Nanobody variants against a bacterial S4 domain protein

A tryptophan at the very end of the target chain was the most distinctive residue of this site, with framework and loop residues of the binder gathered around it. The target was a bacterial RNA-binding S4 domain-containing protein, and the binder was a nanobody of 121 residues. Every structure and every effect on binding described here was computed, not measured.

Target sequence: MADSPDSVRLDKWLWAARVFKTRGLAADACDGGKVDVNDQAAKPAKALRPGDVLRVTLRAGRKRILKVAALDDRRGPPARARALFADLTPPEPPRSRGAPPSARPPGAGRPTKRERRAIARLRGW

Starting nanobody: EVQLVESGGRLVRTGGSLRLSCAASGDTSRIFIFGWFRQAPGKEREVVAEIDYLPNDTWHADFVKGRFTISRDNAKNTVYLQMNSLKPEDTAVYYCAAKSRLVNGEIVRHWGQGTQVTVSS

Predicted complex (target, then binder):
Amino acid sequence: MADSPDSVRLDKWLWAARVFKTRGLAADACDGGKVDVNDQAAKPAKALRPGDVLRVTLRAGRKRILKVAALDDRRGPPARARALFADLTPPEPPRSRGAPPSARPPGAGRPTKRERRAIARLRGW
Amino acid sequence: EVQLVESGGRLVRTGGSLRLSCAASGDTSRIFIFGWFRQAPGKEREVVAEIDYLPNDTWHADFVKGRFTISRDNAKNTVYLQMNSLKPEDTAVYYCAAKSRLVNGEIVRHWGQGTQVTVSS
């Protein structure tokens, strides 16, 4: 019905997209340096455009990569919110991401720890 | 609909270098990761390298570390695999792959047709 806005503040868009539960939390994250727009830390008032790429650092150090697909300054249901962005966050790899490499391979004739990790990563594809 | 087209595979001598290219076209806006894979005769297909959308974070399998480098050119929607210090055991069909995340959360996987790399002694 109404046209999409030509410009939406970063904090309001993050709330509209349901990245944060409240606009205050979104603004706090921006002021705390938790939100980059196109590789630069951004203030809550930063005007977003479609195509902007956001990196959002959430609690426990989780990161999301979101490309702005549409602008909206209203918070609709979850399906409408998901349409505001392309979620480019890579899937979290299996626990082997942080495992230290083995000092020597296991016994002869079976896959090494590294080969098993490569096979497991393929299965995640 | 995403299409991936690999190029650059050919016969090279041991110790040589080769760069593979993967051009992505179609609806590429939701691709969040690219990968290079290979399948040698008589072996399982295995992941060689991956590159995330941003901050261009990369991962390489241990058997190619220091020799192969994945990279991308976002302006051209193209992913590369620079292969140096090639060995006969690198002989394989190399595949480009990508994953997209649809609005509903579904993961869609895209595969190229493959390009043959042959490393001679």

Residues are numbered sequentially along each chain, not by an antibody scheme. In the starting complex, the framework and all three binding loops (CDR1, CDR2 and CDR3) met target Trp125. The loops also lay along the target stretch from Arg82 to Pro91, while binder Glu50 and Asp62 formed salt bridges with target Arg121 and Arg114, respectively. Each variant was made from the current lead, the best design up to that point, and compared with it.

The first variant carried S29V in CDR1, where Ser29 only grazed target Lys67, Ala86 and Leu88. The model suggested that this replacement hindered recognition of the target. No reliable pose emerged, and the serine's faint contacts did not explain the result.

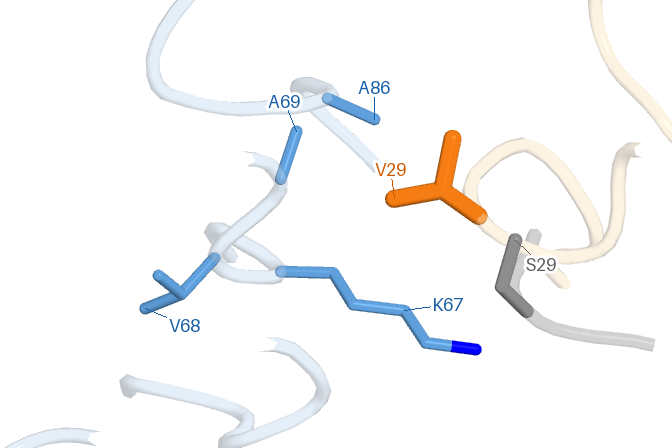
S29V is shown near target Lys67 and Ala86, with the old side chain in gray, the new one in orange and target residues in blue. The close-ups each come from a single predicted structure, whose polar contacts are dashed; the text counts only contacts that most of the models share.

In CDR2, L54Q and P55L were made together. Leu54 had rested against target Ile65, and binder Pro55 had lightly touched target Arg55. Incorporating the pair was predicted to reduce affinity, and the binder could not be placed with confidence. Losing a hydrophobic contact or the proline's backbone restraint could each have been responsible.

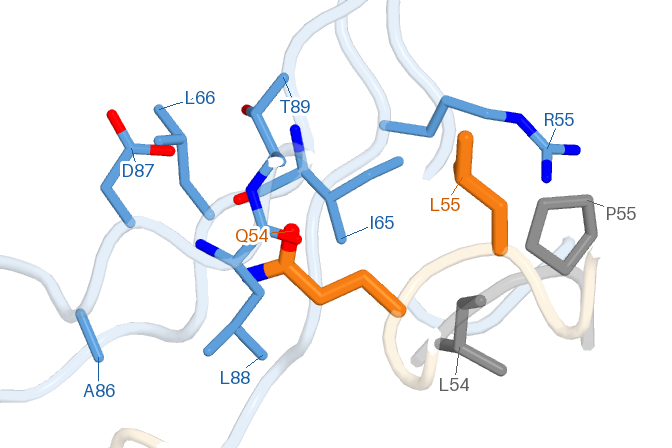
L54Q and P55L are laid onto the earlier design's pose, beside target Arg55 and Ile65.

The CDR1 replacement I33Q changed an isoleucine that lay against target Trp125. Its computed effect on binding was an improvement, and this variant became the current lead. Gln33 still packed against the tryptophan, so the contacts offered no clear explanation. Glutamine may have suited a partly exposed spot, since its methylene groups can cover a ring while its amide stays in water.

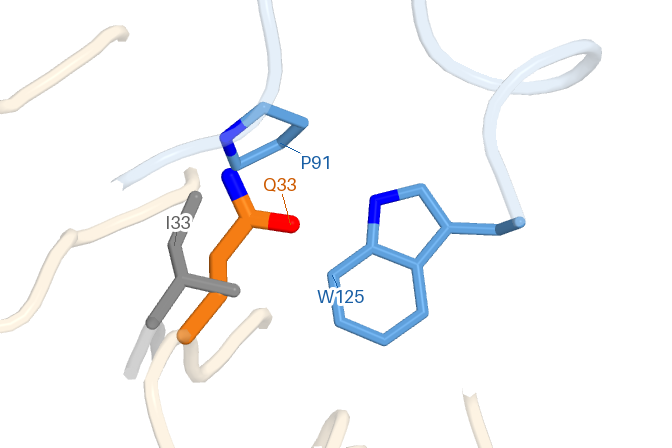
I33Q is shown with target Pro91 and Trp125.

With Gln33 carried forward, R30L replaced a CDR1 arginine that hydrogen-bonded to the backbone of target Phe85 and leaned on Ala86. Modelling indicated poorer recognition of the target. Leu30 kept the Ala86 contact, and framework Val47 gained one with target Leu122, but the hydrogen bond was gone. A leucine side chain has no donor, and packing apparently did not compensate.

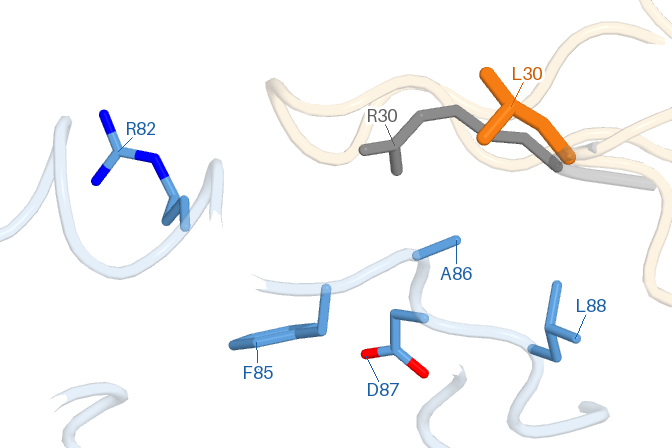
R30L is shown beside target Phe85 and Ala86.

In CDR3, R101L replaced an arginine that packed against target Asp87, formed a salt bridge with it, and hydrogen-bonded to the backbone of Asp87 and Thr89. Leucine here was expected to reduce affinity greatly. The variant had no dependable pose, plausibly because leucine could supply neither the charge nor the hydrogen bonds.

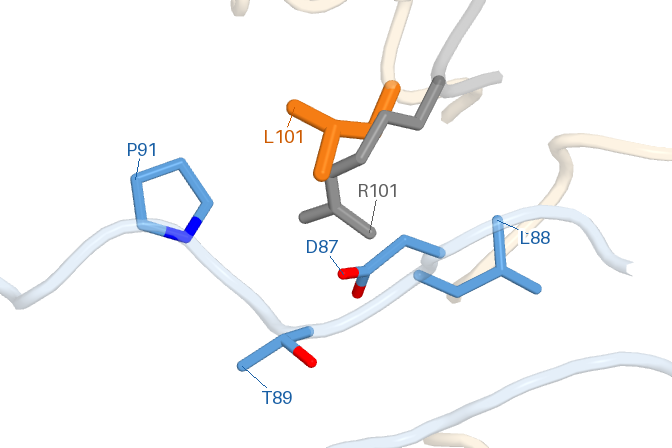
R101L is shown with target Asp87, Leu88 and Thr89.

Also in CDR3, K99W changed a lysine that donated a hydrogen bond to the backbone of target Gly124 and lay along Trp125. The predicted effect was a large reduction in binding, with no trustworthy placement of the binder. A rigid indole probably fitted poorly where a slender, flexible chain had reached the target backbone.

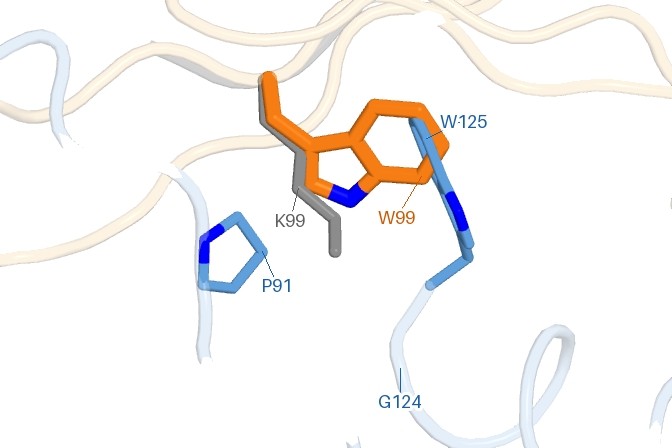
K99W is overlaid on the earlier design's pose, near target Gly124 and Trp125.

Another variant combined F32T in CDR1 with N104D in CDR3. In the current lead, Phe32 sat against target Leu88 and Pro91, whereas Asn104 had no consistent partner on the target. The model suggested that the pair hindered recognition. Thr32 kept only Leu88, Asp104 likewise found no steady partner, and the pose shifted. Binder Leu54, Pro55 and Ile107 gained contacts with target Pro90, Arg55 and Pro91, respectively, while Arg30 lost its bond to target Phe85 and Val103 its packing against target Arg82. The missing ring was a likely cause, although the added charge could not be excluded.

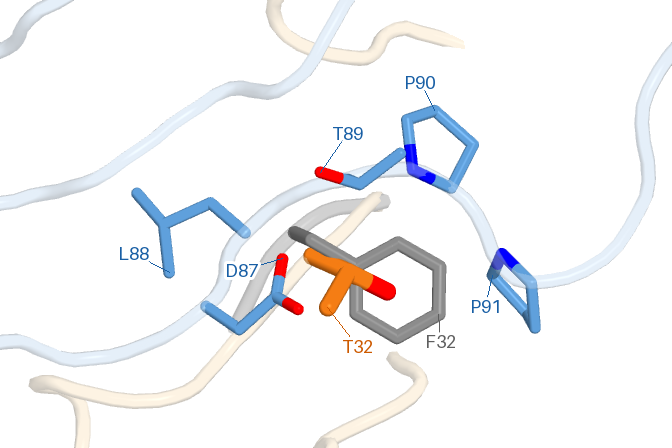
F32T is shown along the target stretch from Asp87 to Pro91.

F32I was then paired with D52R, changing both the ring against target Leu88 and Pro91 and a CDR2 aspartate that touched target Pro90. Incorporating both was predicted to lower affinity sharply. Ile32 and Arg52 kept the same partners, but the binder moved. The long, positive arginine or the branched isoleucine may have spoiled the fit, since touching the same residues does not guarantee touching them equally well.

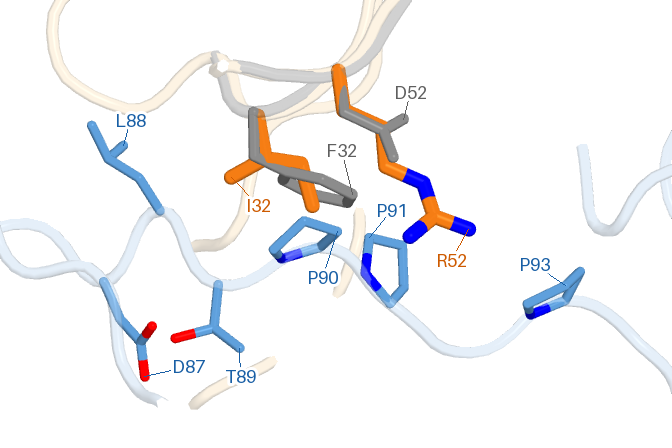
F32I and D52R are shown near target Leu88, Pro90 and Pro91, with the old binder laid onto the new pose.

The next variant joined S29E to R101L. Ser29 brushed target Ala86 and Leu88, and Arg101 held target Asp87 and Thr89. Judged against the current lead, computed binding was much weaker, and the pose was uncertain. R101L alone had already caused a large drop, so little could be learned about Glu29.

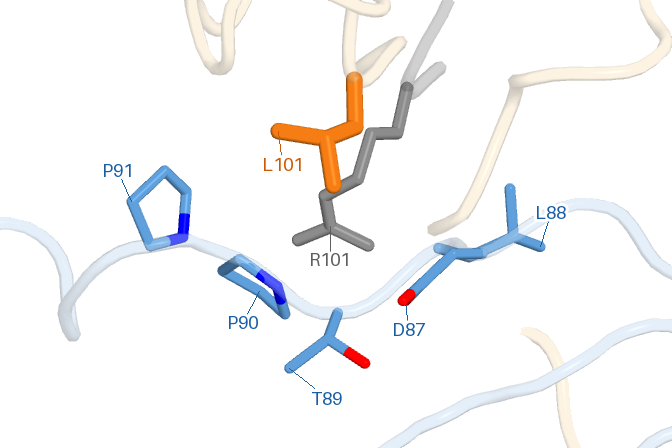
The R101L replacement of this pair is shown with target Asp87 through Pro91.

K99G removed the CDR3 side chain that reached target Gly124 and Trp125. The model pointed to weaker recognition. Gly99 scarcely met the tryptophan, and the hydrogen bond was lost. The penalty was smaller than for K99W, which suggested that a gap here was easier to tolerate than excess bulk, though neither matched lysine.

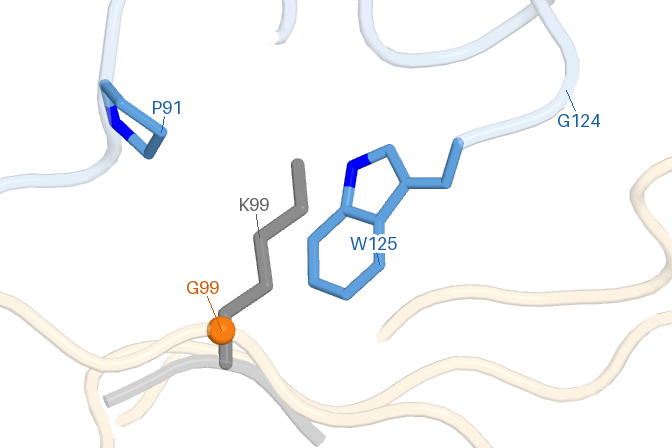
K99G is shown with target Gly124 and Trp125.

R101I put a branched hydrophobic residue in place of the arginine bound to target Asp87 and Thr89. It was expected to reduce affinity severely. Ile101 settled against target Leu88 and Pro91 instead. Binder Arg30 switched its hydrogen bond from the backbone of target Phe85 to that of Asp87, and Phe32 and Asp52 lost their packing against target Pro91 and Pro90, respectively. New nonpolar contacts seemed a poor exchange for the arginine's polar network.

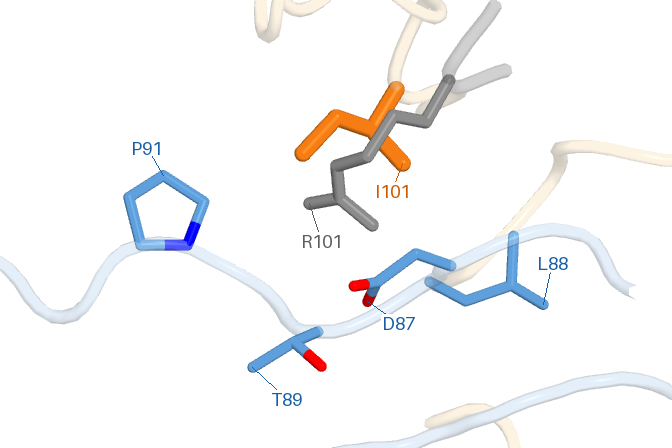
R101I is shown among target Asp87, Leu88, Thr89 and Pro91.

F32L, made alone, exchanged the CDR1 ring on target Leu88 and Pro91 for an aliphatic side chain. The modelled effect was a large loss of binding, and no convincing pose was found. Hydrophobicity alone thus appeared insufficient. Aromatic faces often pack well against proline rings, which could explain why every variant lacking Phe32 fell behind, though not why the one with threonine suffered least.

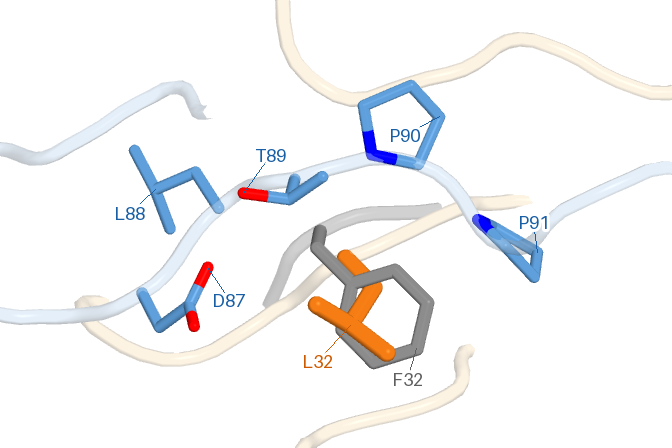
F32L is laid onto the earlier design's pose, near target Leu88, Pro90 and Pro91.

In CDR2, Y53L replaced binder Tyr53, which covered target Val53 and Leu88. The model suggested that recognition was strongly hindered, and it could not position the binder reliably. Leucine probably lacked the reach and broad face needed to span both target side chains.

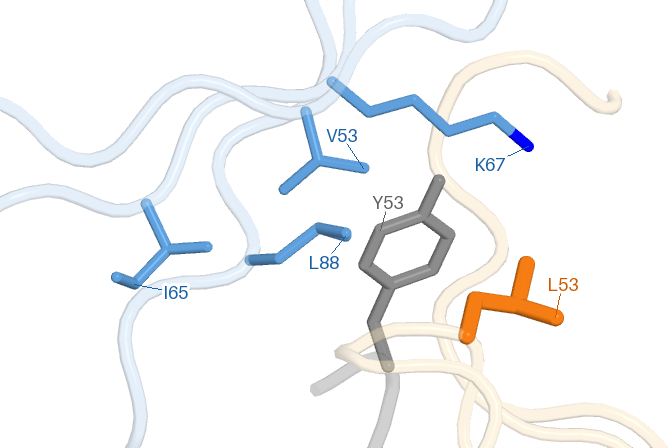
Y53L is shown with target Val53, Ile65, Lys67 and Leu88.

R101Y placed a tyrosine where arginine had engaged target Asp87 and Thr89. Incorporating it was predicted to cut affinity substantially, and no well-defined complex resulted. Tyrosine is large and can donate a hydrogen bond, but it presumably could not stand in for a charged group with several donors.

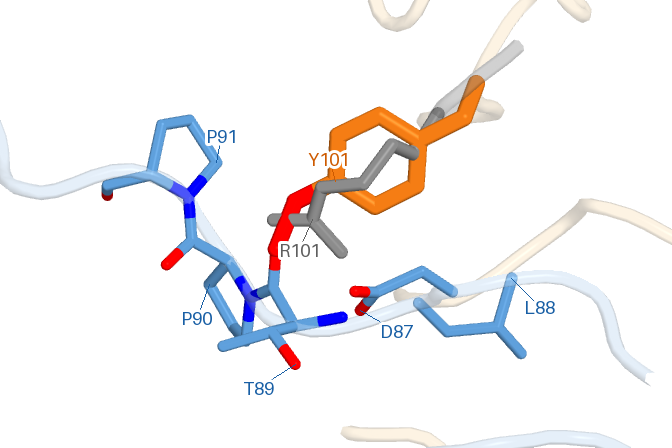
R101Y is shown beside target Asp87 through Pro91.

R101K exchanged the same arginine, the partner of target Asp87 and Thr89, for another basic residue. The computed effect on binding was a reduction, though milder than with leucine, isoleucine or tyrosine. Lys101 retained the packing and salt bridge with Asp87 and the bond to the Thr89 backbone. It lost the bond to the Asp87 backbone, and binder Tyr53 no longer packed against target Val53. The series implied that positive charge did part of the work and that arginine's forked guanidinium group added more.

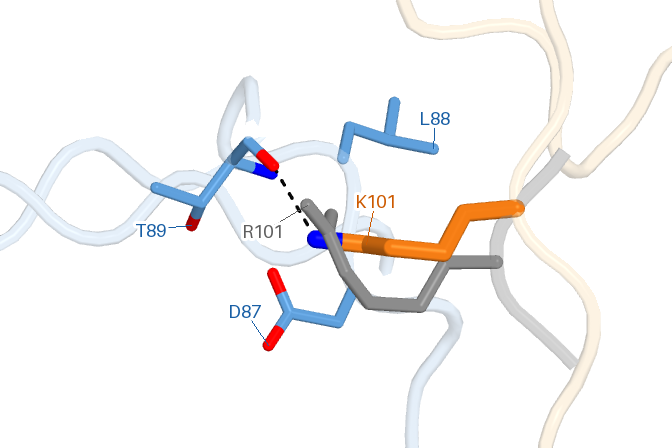
R101K is shown with target Asp87, Leu88 and Thr89.

R30K made the same exchange in CDR1, where arginine contacted target Ala86 and the backbone of Phe85. Modelling indicated that it impaired recognition. Lys30 only skimmed target Ala86 and Leu88, without the hydrogen bond. Taken with R30L, this suggested that the position needed arginine's reach and donor geometry, beyond simple charge or packing.

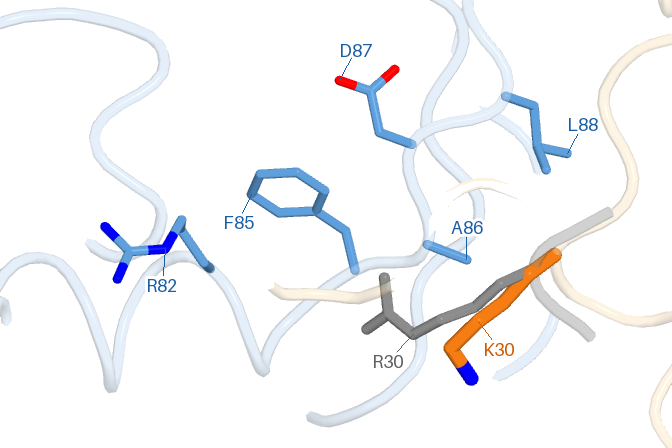
R30K is shown near target Phe85, Ala86 and Leu88.

Q33S and G35F together altered two CDR1 residues near target Trp125, which Gln33 packed against and Gly35 only just reached. The combination was expected to reduce affinity greatly, and it gave no credible pose. A phenyl ring may have filled the space the tryptophan needed, but shortening Gln33 could also have contributed.

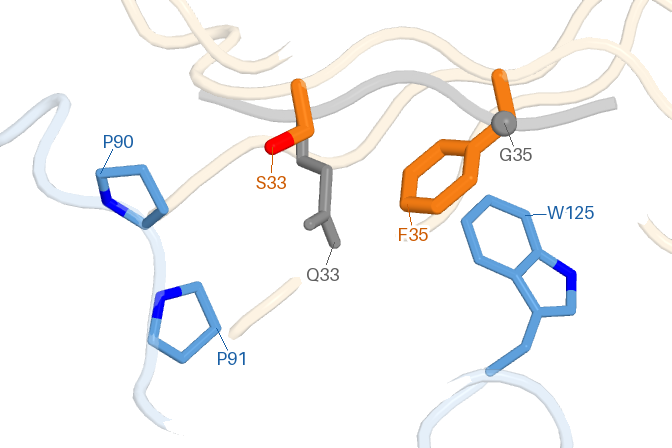
Q33S and G35F are shown with target Pro90, Pro91 and Trp125.

D52N in CDR2 was combined with A98E in CDR3. Asp52 had rested on target Pro90, and Ala98 had made only glancing contact with target Trp125. The predicted effect on binding was a large improvement, and the variant became the current lead. Asn52 and Glu98 kept those same contacts, while framework Val47 gained packing against target Leu122. A neutral amide may have been less costly to bury against proline than a carboxylate. However, the contacts did not explain so large a gain, and neither replacement was tested alone.

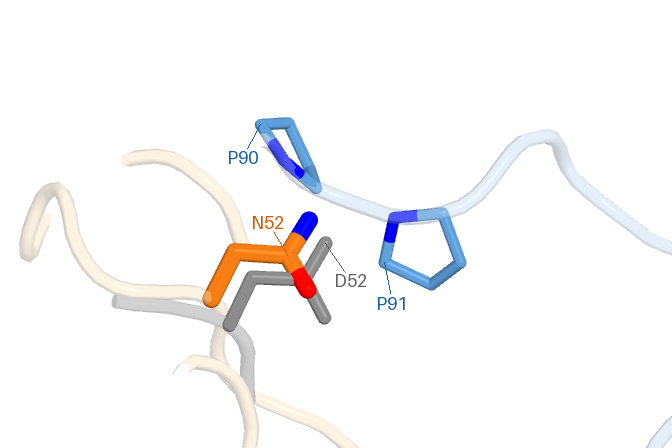
D52N is shown beside target Pro90 and Pro91.

This variant, carrying I33Q, D52N and A98E, was the best design overall. It was predicted to bind far better than the starting nanobody, and its interface was modelled with confidence.

Final nanobody: EVQLVESGGRLVRTGGSLRLSCAASGDTSRIFQFGWFRQAPGKEREVVAEINYLPNDTWHADFVKGRFTISRDNAKNTVYLQMNSLKPEDTAVYYCAEKSRLVNGEIVRHWGQGTQVTVSS

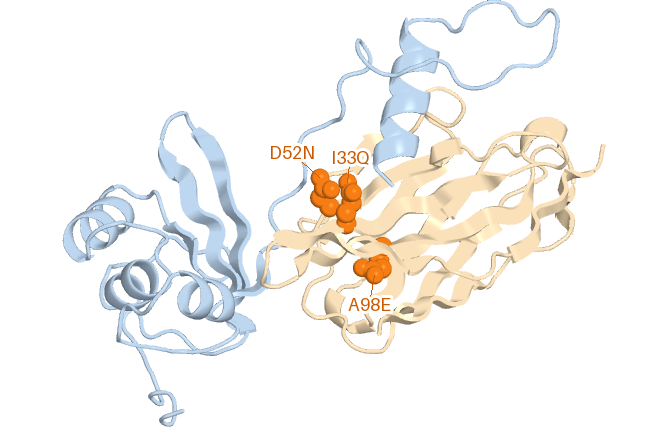
The whole final complex is shown with the target in pale blue, the binder in pale orange and the side chains that differ from the start as orange spheres.

Taken together, the predictions favored a binder that enclosed target Trp125 without crowding it. Binder Gln33, Phe37, Glu50, Ala97, Lys99, Arg109 and Trp111 surrounded that residue, with glutamine preferred to isoleucine at position 33 and a long, slender lysine at 99 reaching the backbone of target Gly124. Acidic binder residues at 50 and 62 paired with target Arg121 and Arg114, although those positions were never varied.

Along target Phe85 to Pro91, the predictions favored arginines at binder positions 30 and 101 for hydrogen bonds to the backbone, with Arg101 also matching the charge of target Asp87. They favored aromatic rings at binder positions 32 and 53 over the nonpolar surface around target Leu88, retention of the binder's Leu54 and Pro55 as a pair, and Asn52 together with Glu98. The changes to avoid most, by these predictions, were an uncharged residue at 101, leucine in place of either ring, a bulky ring at 99, and the pairs F32I with D52R and Q33S with G35F. Valine at 29, glycine at 99 and even lysine in place of either arginine carried smaller but clear predicted costs.